# Minibinder substitutions against a methanesulfonate monooxygenase

A tryptophan near the C-terminus is the landmark of this site on methanesulfonate monooxygenase from a Candidatus Rokubacteria bacterium. Its loop lies beside a short stretch of strand and a helix bearing leucines and charged residues. The binder is a helical protein of 80 residues.

Target sequence: MSLAAVPDPSPAAEQQVRQLIYKGCLLLDQNDFKGWLDLCAPEFHYTISTWSPEIRKEQIWLDHDLEGMSNLIRLLPKHNSDQTPLTRHATVYTIEHDPASREARAVTSVAVFATALDGGETTLYALGRYHDVVDLGGPAPRLKQRIVRLETRSLGIGKHWPL

Starting binder: GKSKPEIAADIADDVLDFLDANRNKYTVDQLIDLLMEKLKEHGSDSKEVLRIAFSFTTAFYPEFYQAGGKEILDEFIAQQ

Here is the predicted structure of the unmutated complex.
């Protein structure tokens, strides 16, 4: 009857991608940067960029491979002066699964809120999107690339990386 | 031996110690000039190490991004 009725692998892959992205956001909210790095593929690459309409040019704020991100994270305990807790509210907009390459590309909307240490005010710290490539070829999904495209073009002192 | 990101992190740690200690004494533009002077003093055989060190340092000083940080670094590297 249905010789072409092979189960579509994309819905299961898309669920794995969502779980990876949301787990990543939770780990970042918890300042568990080692755990977050553990979600990344060995060839991981991380970029933060923003678009400047004034000069019609993309500006790159960060651009590091996995070892670069690991070393940047090593500097945080000593040099990150802003200990303000962050909470990410994220929504995965699209996932494009490629079964042949065993990869997926995802676009996620991310709003990062900061809450003052005294528990008073919560404000929008950053708004942007993750453009992710996820490797699905191993036993667990791994983040292979993240490009954070920020709408927010001015952040305060004491950066909270990764976003 | 140390990798390029490891060397860059050591440089950035020293530069950040200086910037952190002096951040209230100078304007943003003056701090950028001091950053570039500190990178020059360290010097490196590798332009890539300098680019990584700059990026690590400016990650903690976001106002440097708005001042055109990458372009400023590219001009600095071209003069080396």
């Amino acid at each position: 009857m249905s010789l072409a009725a092979v189960p579509d692998p994309s819905p299961a892959a898309e669920q794995q991608v969502r779980q990876l992205i949301y787990k990543g956001c939770l780990l970042l909210d918890q300042n568990d940067f080692k755990g977050w790095l553990d979600l990344c593929a060995p060839e991981f690459h991380y970029t933060i960029s923003t678009w400047s309409p004034e000069i019609r040019k993309e500006q790159i704020w960060l651009d590091h491979d996995l070892e670069g991100m690991s070393n940047l994270i090593r500097l945080l305990p000593k040099h990150n002066s802003d200990q303000t807790p962050l909470t990410r509210h994220a929504t995965v907009y699209t996932i494009e699964h490629d079964p042949a390459s065993r990869e997926a590309r995802a676009v996620t909307s991310v709003a990062v809120f900061a809450t003052a240490l005294d528990g008073g005010e919560t404000t929008l710290y950053a708004l942007g999107r993750y453009h992710d490539v996820v490797d699905l070829g191993g036993p667990a999904p791994r983040l292979k690339q993240r490009i954070v495209r920020l709408e927010t073009r001015s952040l305060g002192i004491g950066k909270h990386w990764p976003l | 031996g140390k990798s390029k990101p490891e060397i860059a992190a050591d440089i950035a740690d020293d530069v950040l110690d200086f910037l952190d200690a002096n951040r209230n004494k100078y304007t943003v533009d003056q701090l950028i000039d001091l950053l570039m002077e500190k990178l020059k003093e360290h010097g490196s055989d590798s332009k890539e190490v300098l680019r990584i060190a700059f990026s690590f340092t400016t990650a903690f000083y976001p106002e440097f991004y708005q001042a055109g940080g990458k372009e400023i670094l590219d001009e600095f590297i071209a003069q080396q």

None of these binders has been made or assayed, so every structure and binding effect described here is a prediction.

In the starting model, binder helix 1 follows the target helix from Glu67 to His79, with binder Asp13 and Asp17 forming salt bridges to target Lys78. From helix 3, binder Phe56 and Phe60 rest against the target's leucines, and Ala59 meets the landmark, Trp161. Each variant is built on and compared with the template, meaning the best design up to that point.

## 1. Tyr65Trp

Binder Tyr65, in helix 4, leans on target Trp61. A tryptophan here is predicted to be tolerated, with no clear gain, and the template stays as it is. The new residue keeps the Trp61 contact and forms backbone-mediated hydrogen bonds with target Gln59 and Trp61, while binder Tyr61 reaches target Ile157. Either aromatic ring seems adequate beside this strand.

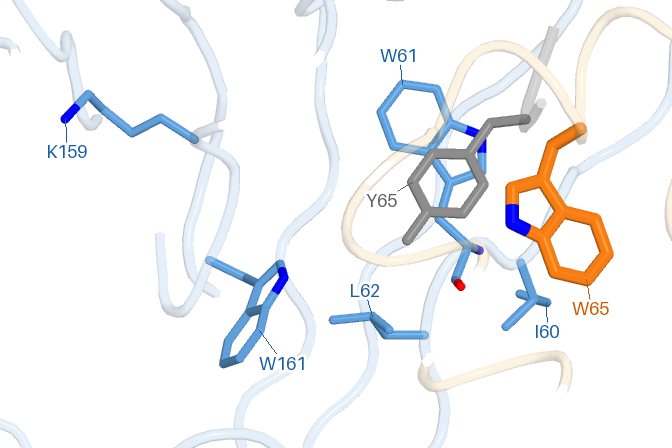
Tyr65Trp near target Ile60, Trp61 and Leu62, with the old side chain in gray, the new one in orange and target residues in blue. Throughout, dashed lines are the polar contacts of just the one model drawn; the text goes by what most predictions agree on, which may be fewer bonds.

## 2. Ser44Ala

Ser44 lies in a binder loop and has no lasting contact with the target. Removing its hydroxyl is predicted to be advantageous, and this variant becomes the template. Ala44 is also out of contact, so the interface does not explain the gain. An effect on the loop's own conformation is possible.

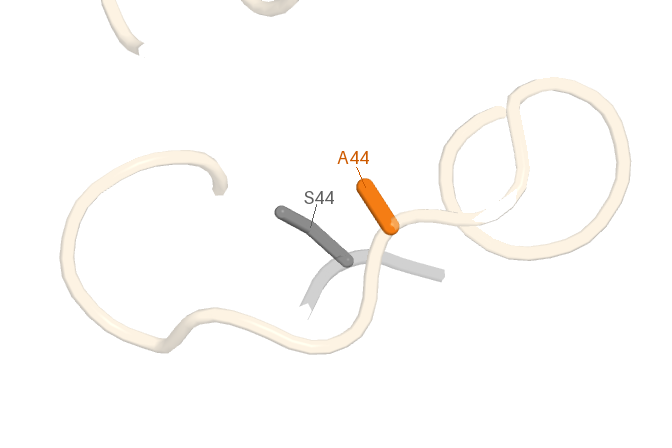
Ser44Ala, with the old binder laid onto the new pose and no target residue near enough to draw.

## 3. Phe56Leu

Binder Phe56, in helix 3, spans target His64, Gly68, Asn71, Leu72 and Leu75. The change to leucine is predicted to be damaging and is discarded. Leu56 still meets His64 and both leucines but misses Gly68 and Asn71. New contacts from binder Pro5 to target Asn71 and binder Lys70 to target Ile60 do not compensate. Glycine leaves a hollow on a helix surface, which a broad ring probably covers better.

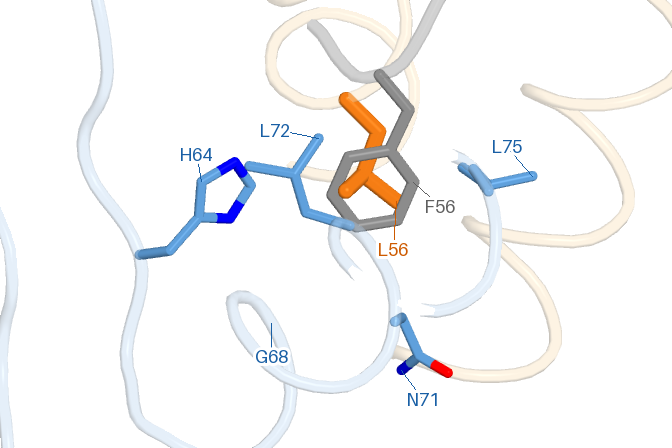
Phe56Leu among target His64, Gly68, Asn71, Leu72 and Leu75.

## 4. Pro5Tyr

Early in binder helix 1, Pro5 touches target Glu67 and Asn71. Tyrosine is predicted to be damaging here, so proline stays. Tyr5 keeps those neighbors, adds target Gly68 and hydrogen-bonds to target Asp65, but binder Ala9 loses Asn71 and binder Glu6 moves away from Glu67. The bulky ring may prop this end of the helix away from the target.

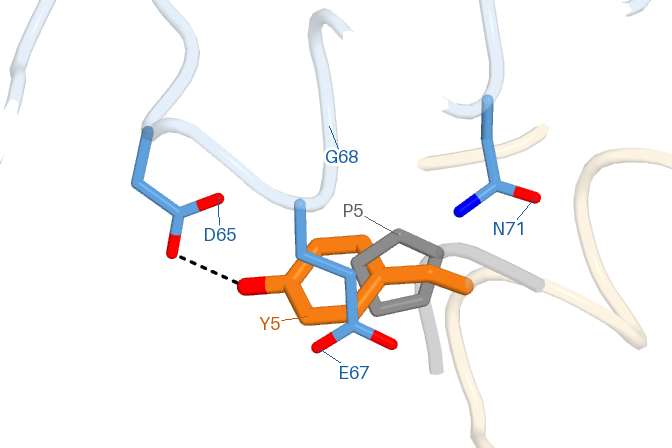
Pro5Tyr beside target Asp65, Glu67, Gly68 and Asn71.

## 5. Leu16Asp

Binder Leu16 sits further along helix 1, against target His79. Aspartate is predicted to be severely damaging and is rejected. Asp16 contacts target Leu75, pairs with Lys78 and hydrogen-bonds to His79, but the whole binder settles differently. Binder Asp13 gains a salt bridge to target Arg74, and binder Ile52 and Tyr61 find new partners, while Ser3 and Ala9 lose theirs. Stripping water from a carboxylate where a leucine fitted probably costs more than the new bonds return.

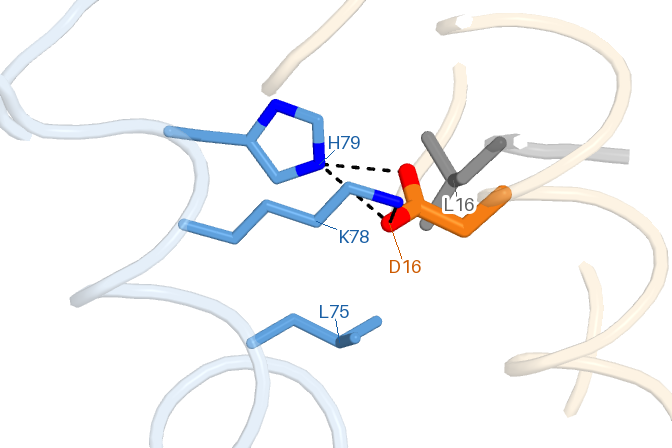
Leu16Asp with target Leu75, Lys78 and His79, the old binder laid onto the new pose.

## 6. Ile52Thr

In helix 3, binder Ile52 only grazes target His64. The smaller, more polar threonine is predicted to be damaging, and the template keeps isoleucine. Thr52 grazes the same histidine, so the contacts offer no explanation. Isoleucine may support the binder's own packing or suit the helix better.

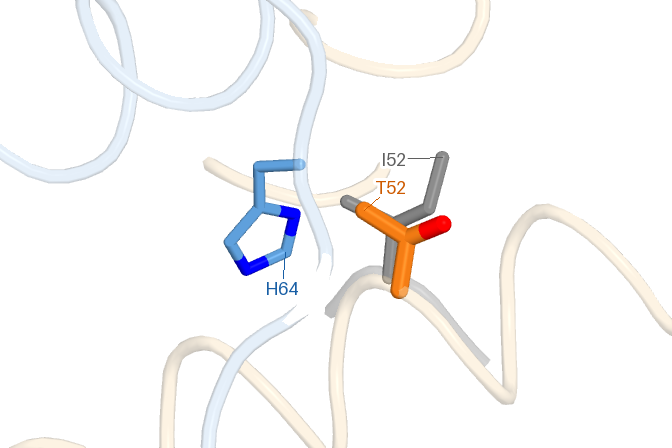
Ile52Thr next to target His64.

## 7. Pro62Ala

Binder Pro62, in helix 4, lightly brushes the target loop at Leu155, Gly156 and Ile157. Replacing it with alanine is predicted to be damaging, and the substitution is dropped. Ala62 touches target His160 instead. Proline's rigid backbone may help set the turn out of helix 3, a role that a new contact would not replace.

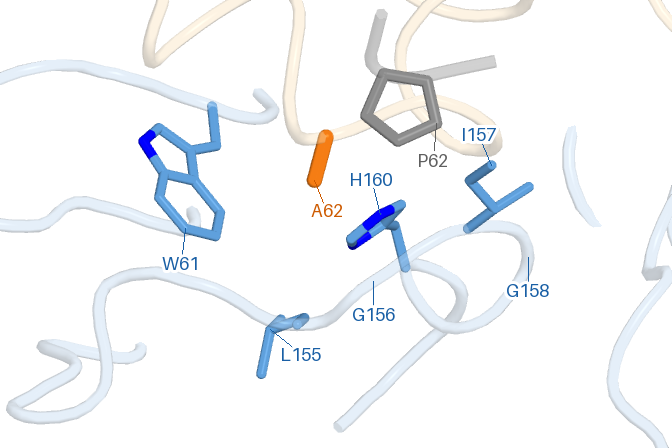
Pro62Ala by target Trp61, the Leu155 to Gly158 segment and His160.

## 8. Ser3Arg

Ser3, in the binder's N-terminal loop, hydrogen-bonds to target Glu67. Arginine at this position is predicted to be damaging, so serine remains. Arg3 lies along Glu67 and forms a salt bridge with it, and binder Glu6 is no longer near that acid. Both changes look favorable, which leaves the loss unexplained by contacts. Serine often caps the start of a helix, and that role may matter more than an exposed ion pair.

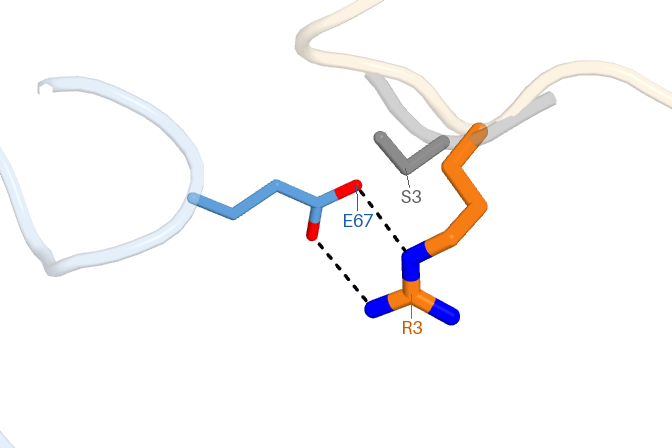
Ser3Arg with target Glu67.

## 9. Ala9Val

Binder Ala9 faces target Asn71 from helix 1. Enlarging it to valine is predicted to be damaging, and the template is unchanged. Val9 retains Asn71 and also reaches target Leu75. However, its branched side chain suits a helix less well than alanine and may crowd the two helices where they run close together.

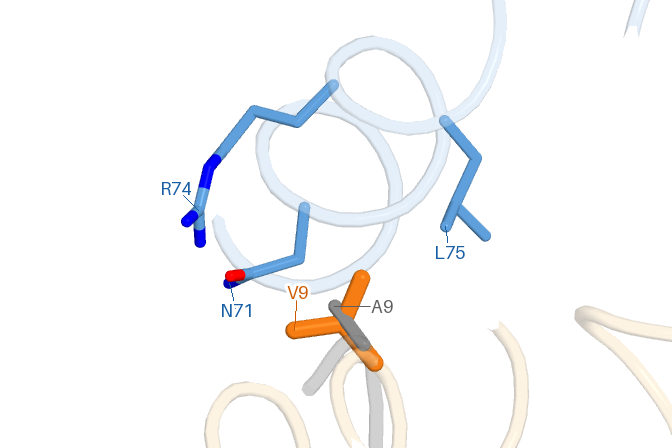
Ala9Val facing target Asn71, Arg74 and Leu75.

## 10. Arg23Pro

Binder Arg23, in the loop after helix 1, rests against target Ile157 in the template. Proline here is predicted to be advantageous and joins Ala44 in a new template. Pro23 has no persistent target contact, so the arginine's interaction appears dispensable. The gain may come from a stiffer loop, though the contacts cannot establish that.

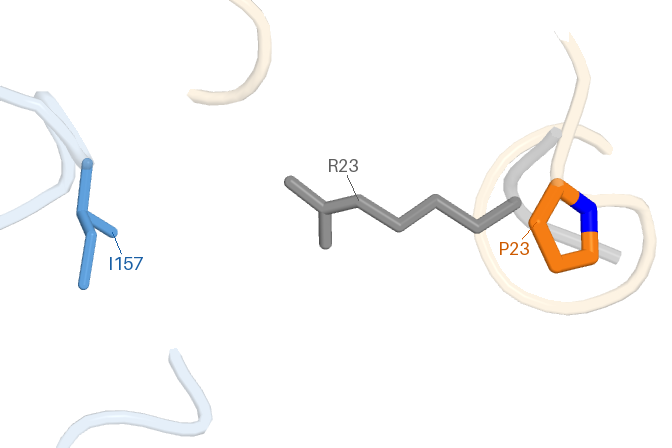
Arg23Pro near target Ile157.

## 11. Phe60Trp

From helix 3, binder Phe60 nestles among target Leu72, Leu75, Leu76, His79, Asn80 and Lys159. The larger tryptophan is predicted to be severely damaging and is not retained. Trp60 touches the same residues, so no missing partner accounts for the loss. The pocket may fit a phenyl ring closely and take an indole only with strain.

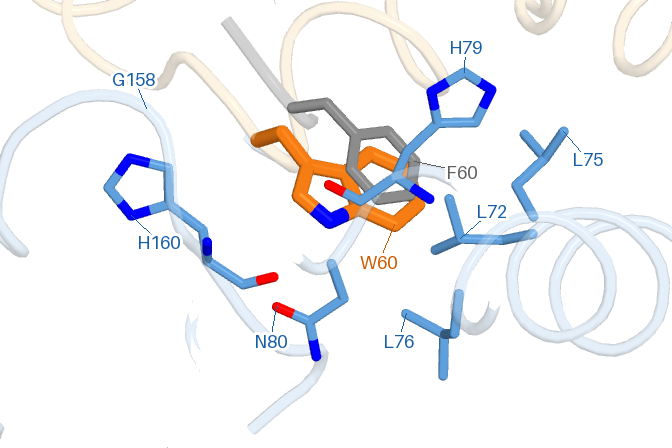
Phe60Trp amid target Leu72, Leu75, Leu76, His79 and Asn80.

## 12. Ala59Asp

Binder Ala59 lies against target Trp161 and hydrogen-bonds to it through the backbone. Introducing aspartate is predicted to be damaging, so alanine stays. Asp59 keeps the backbone bond, touches target Leu62 and Leu72 and hydrogen-bonds to His64, but no longer lies snugly against Trp161. Binder Ser55 loses its own bond to His64, and Phe60 loses target Asn80. The charge probably sits poorly in these nonpolar surroundings while merely displacing an existing hydrogen bond.

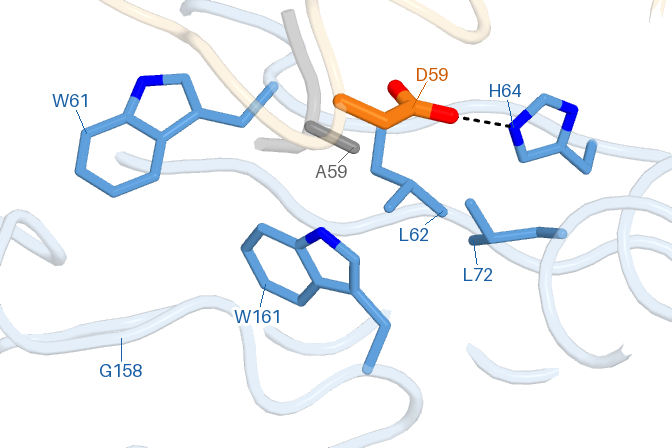
Ala59Asp surrounded by target Leu62, His64, Leu72 and Trp161.

## 13. Leu73Phe

Leu73, in binder helix 5, makes no sustained contact with the target. Phenylalanine is predicted to be tolerated, but brings no clear benefit and is not adopted. Phe73 likewise stays off the interface, and the binder apparently has room for either hydrophobic side chain.

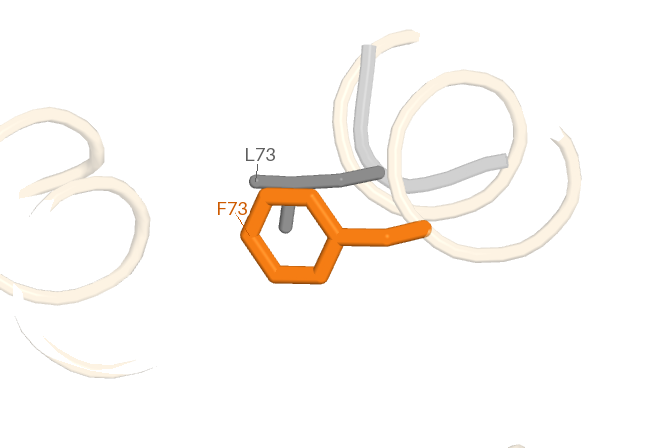
Leu73Phe, with no target residue close enough to show.

## 14. Phe60Gln

Binder Phe60, seated between the target's leucines, His79, Asn80 and Lys159, is changed here to glutamine. The variant is predicted to be damaging and is set aside. Gln60 only skims the pocket and nearby target Gly158 and Trp161, and it loses Leu75. Together with the tryptophan result, this suggests that the site needs both the nonpolar surface and the particular size of phenylalanine.

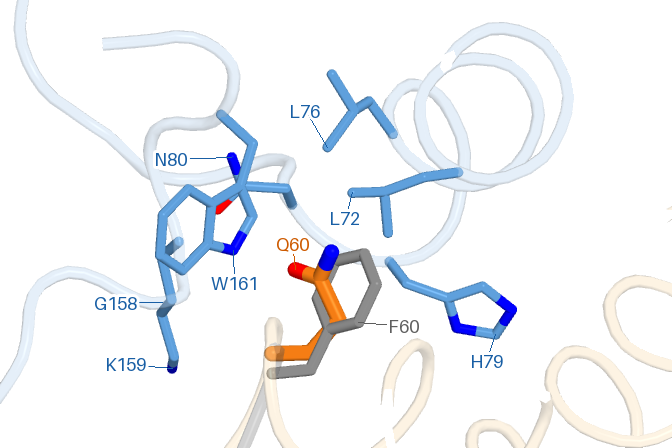
Phe60Gln near target Leu72, Leu76, His79, Asn80, Lys159 and Trp161.

## 15. Asp10Arg

Binder Asp10, in helix 1, has only a glancing contact with target Arg74. Reversing its charge is predicted to be tolerated, leaving the template in place. Arg10 holds no regular target contact, while binder Pro5 picks up target Gly68. The aspartate's proximity to Arg74 seems to contribute little.

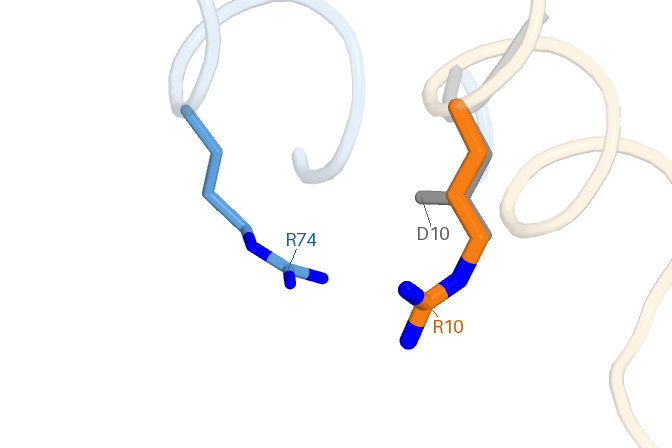
Asp10Arg alongside target Arg74.

## 16. Glu6Val

Binder Glu6, also in helix 1, brings its negative charge near that of target Glu67. Valine is predicted to be tolerated, with no improvement to carry forward. Val6 removes the pairing of acids and makes a backbone hydrogen bond with target Arg74. Any repulsion was probably weak, or its relief is offset by valine's poorer fit to a helix.

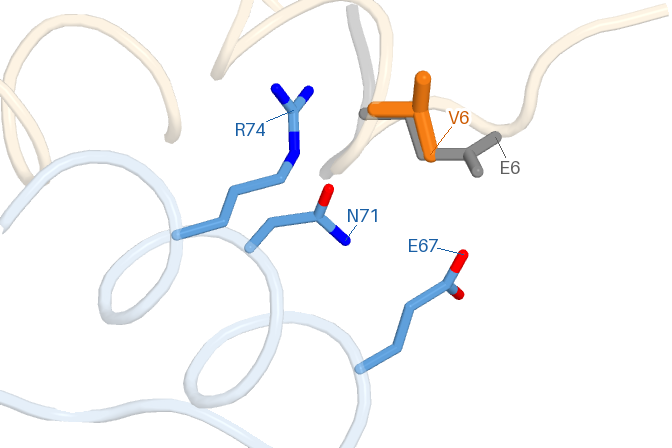
Glu6Val near target Glu67, Asn71 and Arg74.

## 17. Ala12Pro

Midway along helix 1, binder Ala12 just reaches target Leu75. Proline here is predicted to be severely damaging and is rejected. The variant cannot be placed reliably on the target, so no new contacts can be described. Proline lacks the amide hydrogen needed within a helix and probably disrupts the segment carrying binder Asp13, Leu16 and Asp17.

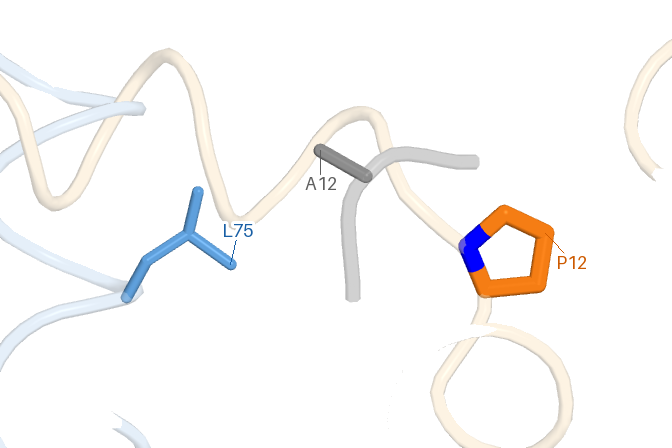
Ala12Pro by target Leu75, with the variant laid onto the template's pose.

## What this target wants from a binder

The best design carries Ser44Ala and Arg23Pro. It is predicted to bind better than the starting binder, with a confidently modelled interface, although neither new residue holds a contact with the target.

Final binder: GKSKPEIAADIADDVLDFLDANPNKYTVDQLIDLLMEKLKEHGADSKEVLRIAFSFTTAFYPEFYQAGGKEILDEFIAQQ

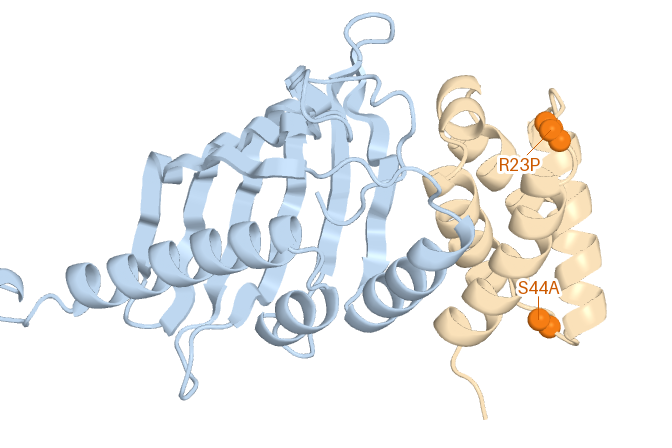
The final complex, with the target in pale blue, the binder in pale orange and the side chains that differ from the start as orange spheres.

The predictions favor a closely fitted nonpolar center. Binder position 60 suits phenylalanine against target Leu72, Leu75 and Leu76, and position 56 suits another phenylalanine over Gly68. Small, uncharged Ala59 fits beside target Trp161, and nonpolar Leu16 beside target His79. Either tyrosine or tryptophan serves at position 65, against target Trp61.

Around this center, binder Asp13 and Asp17 pair with target Lys78, Asp13 and Asp20 hydrogen-bond to His79, and Ser55 bonds to His64. These binder positions were not varied, so their individual worth is unknown. The predictions also favor keeping binder Ser3, Pro5, Ala9, Ala12, Ile52 and Pro62, while positions 6, 10 and 73 allow some freedom.

The models argue against acids at binder positions 16 and 59, extra bulk at 5, 9 and 60, smaller side chains at 56 and 60, and proline in the middle of helix 1. Added contacts alone are a poor guide. For this binder, the predictions favor preserving the existing fit and seeking gains in the loops around it.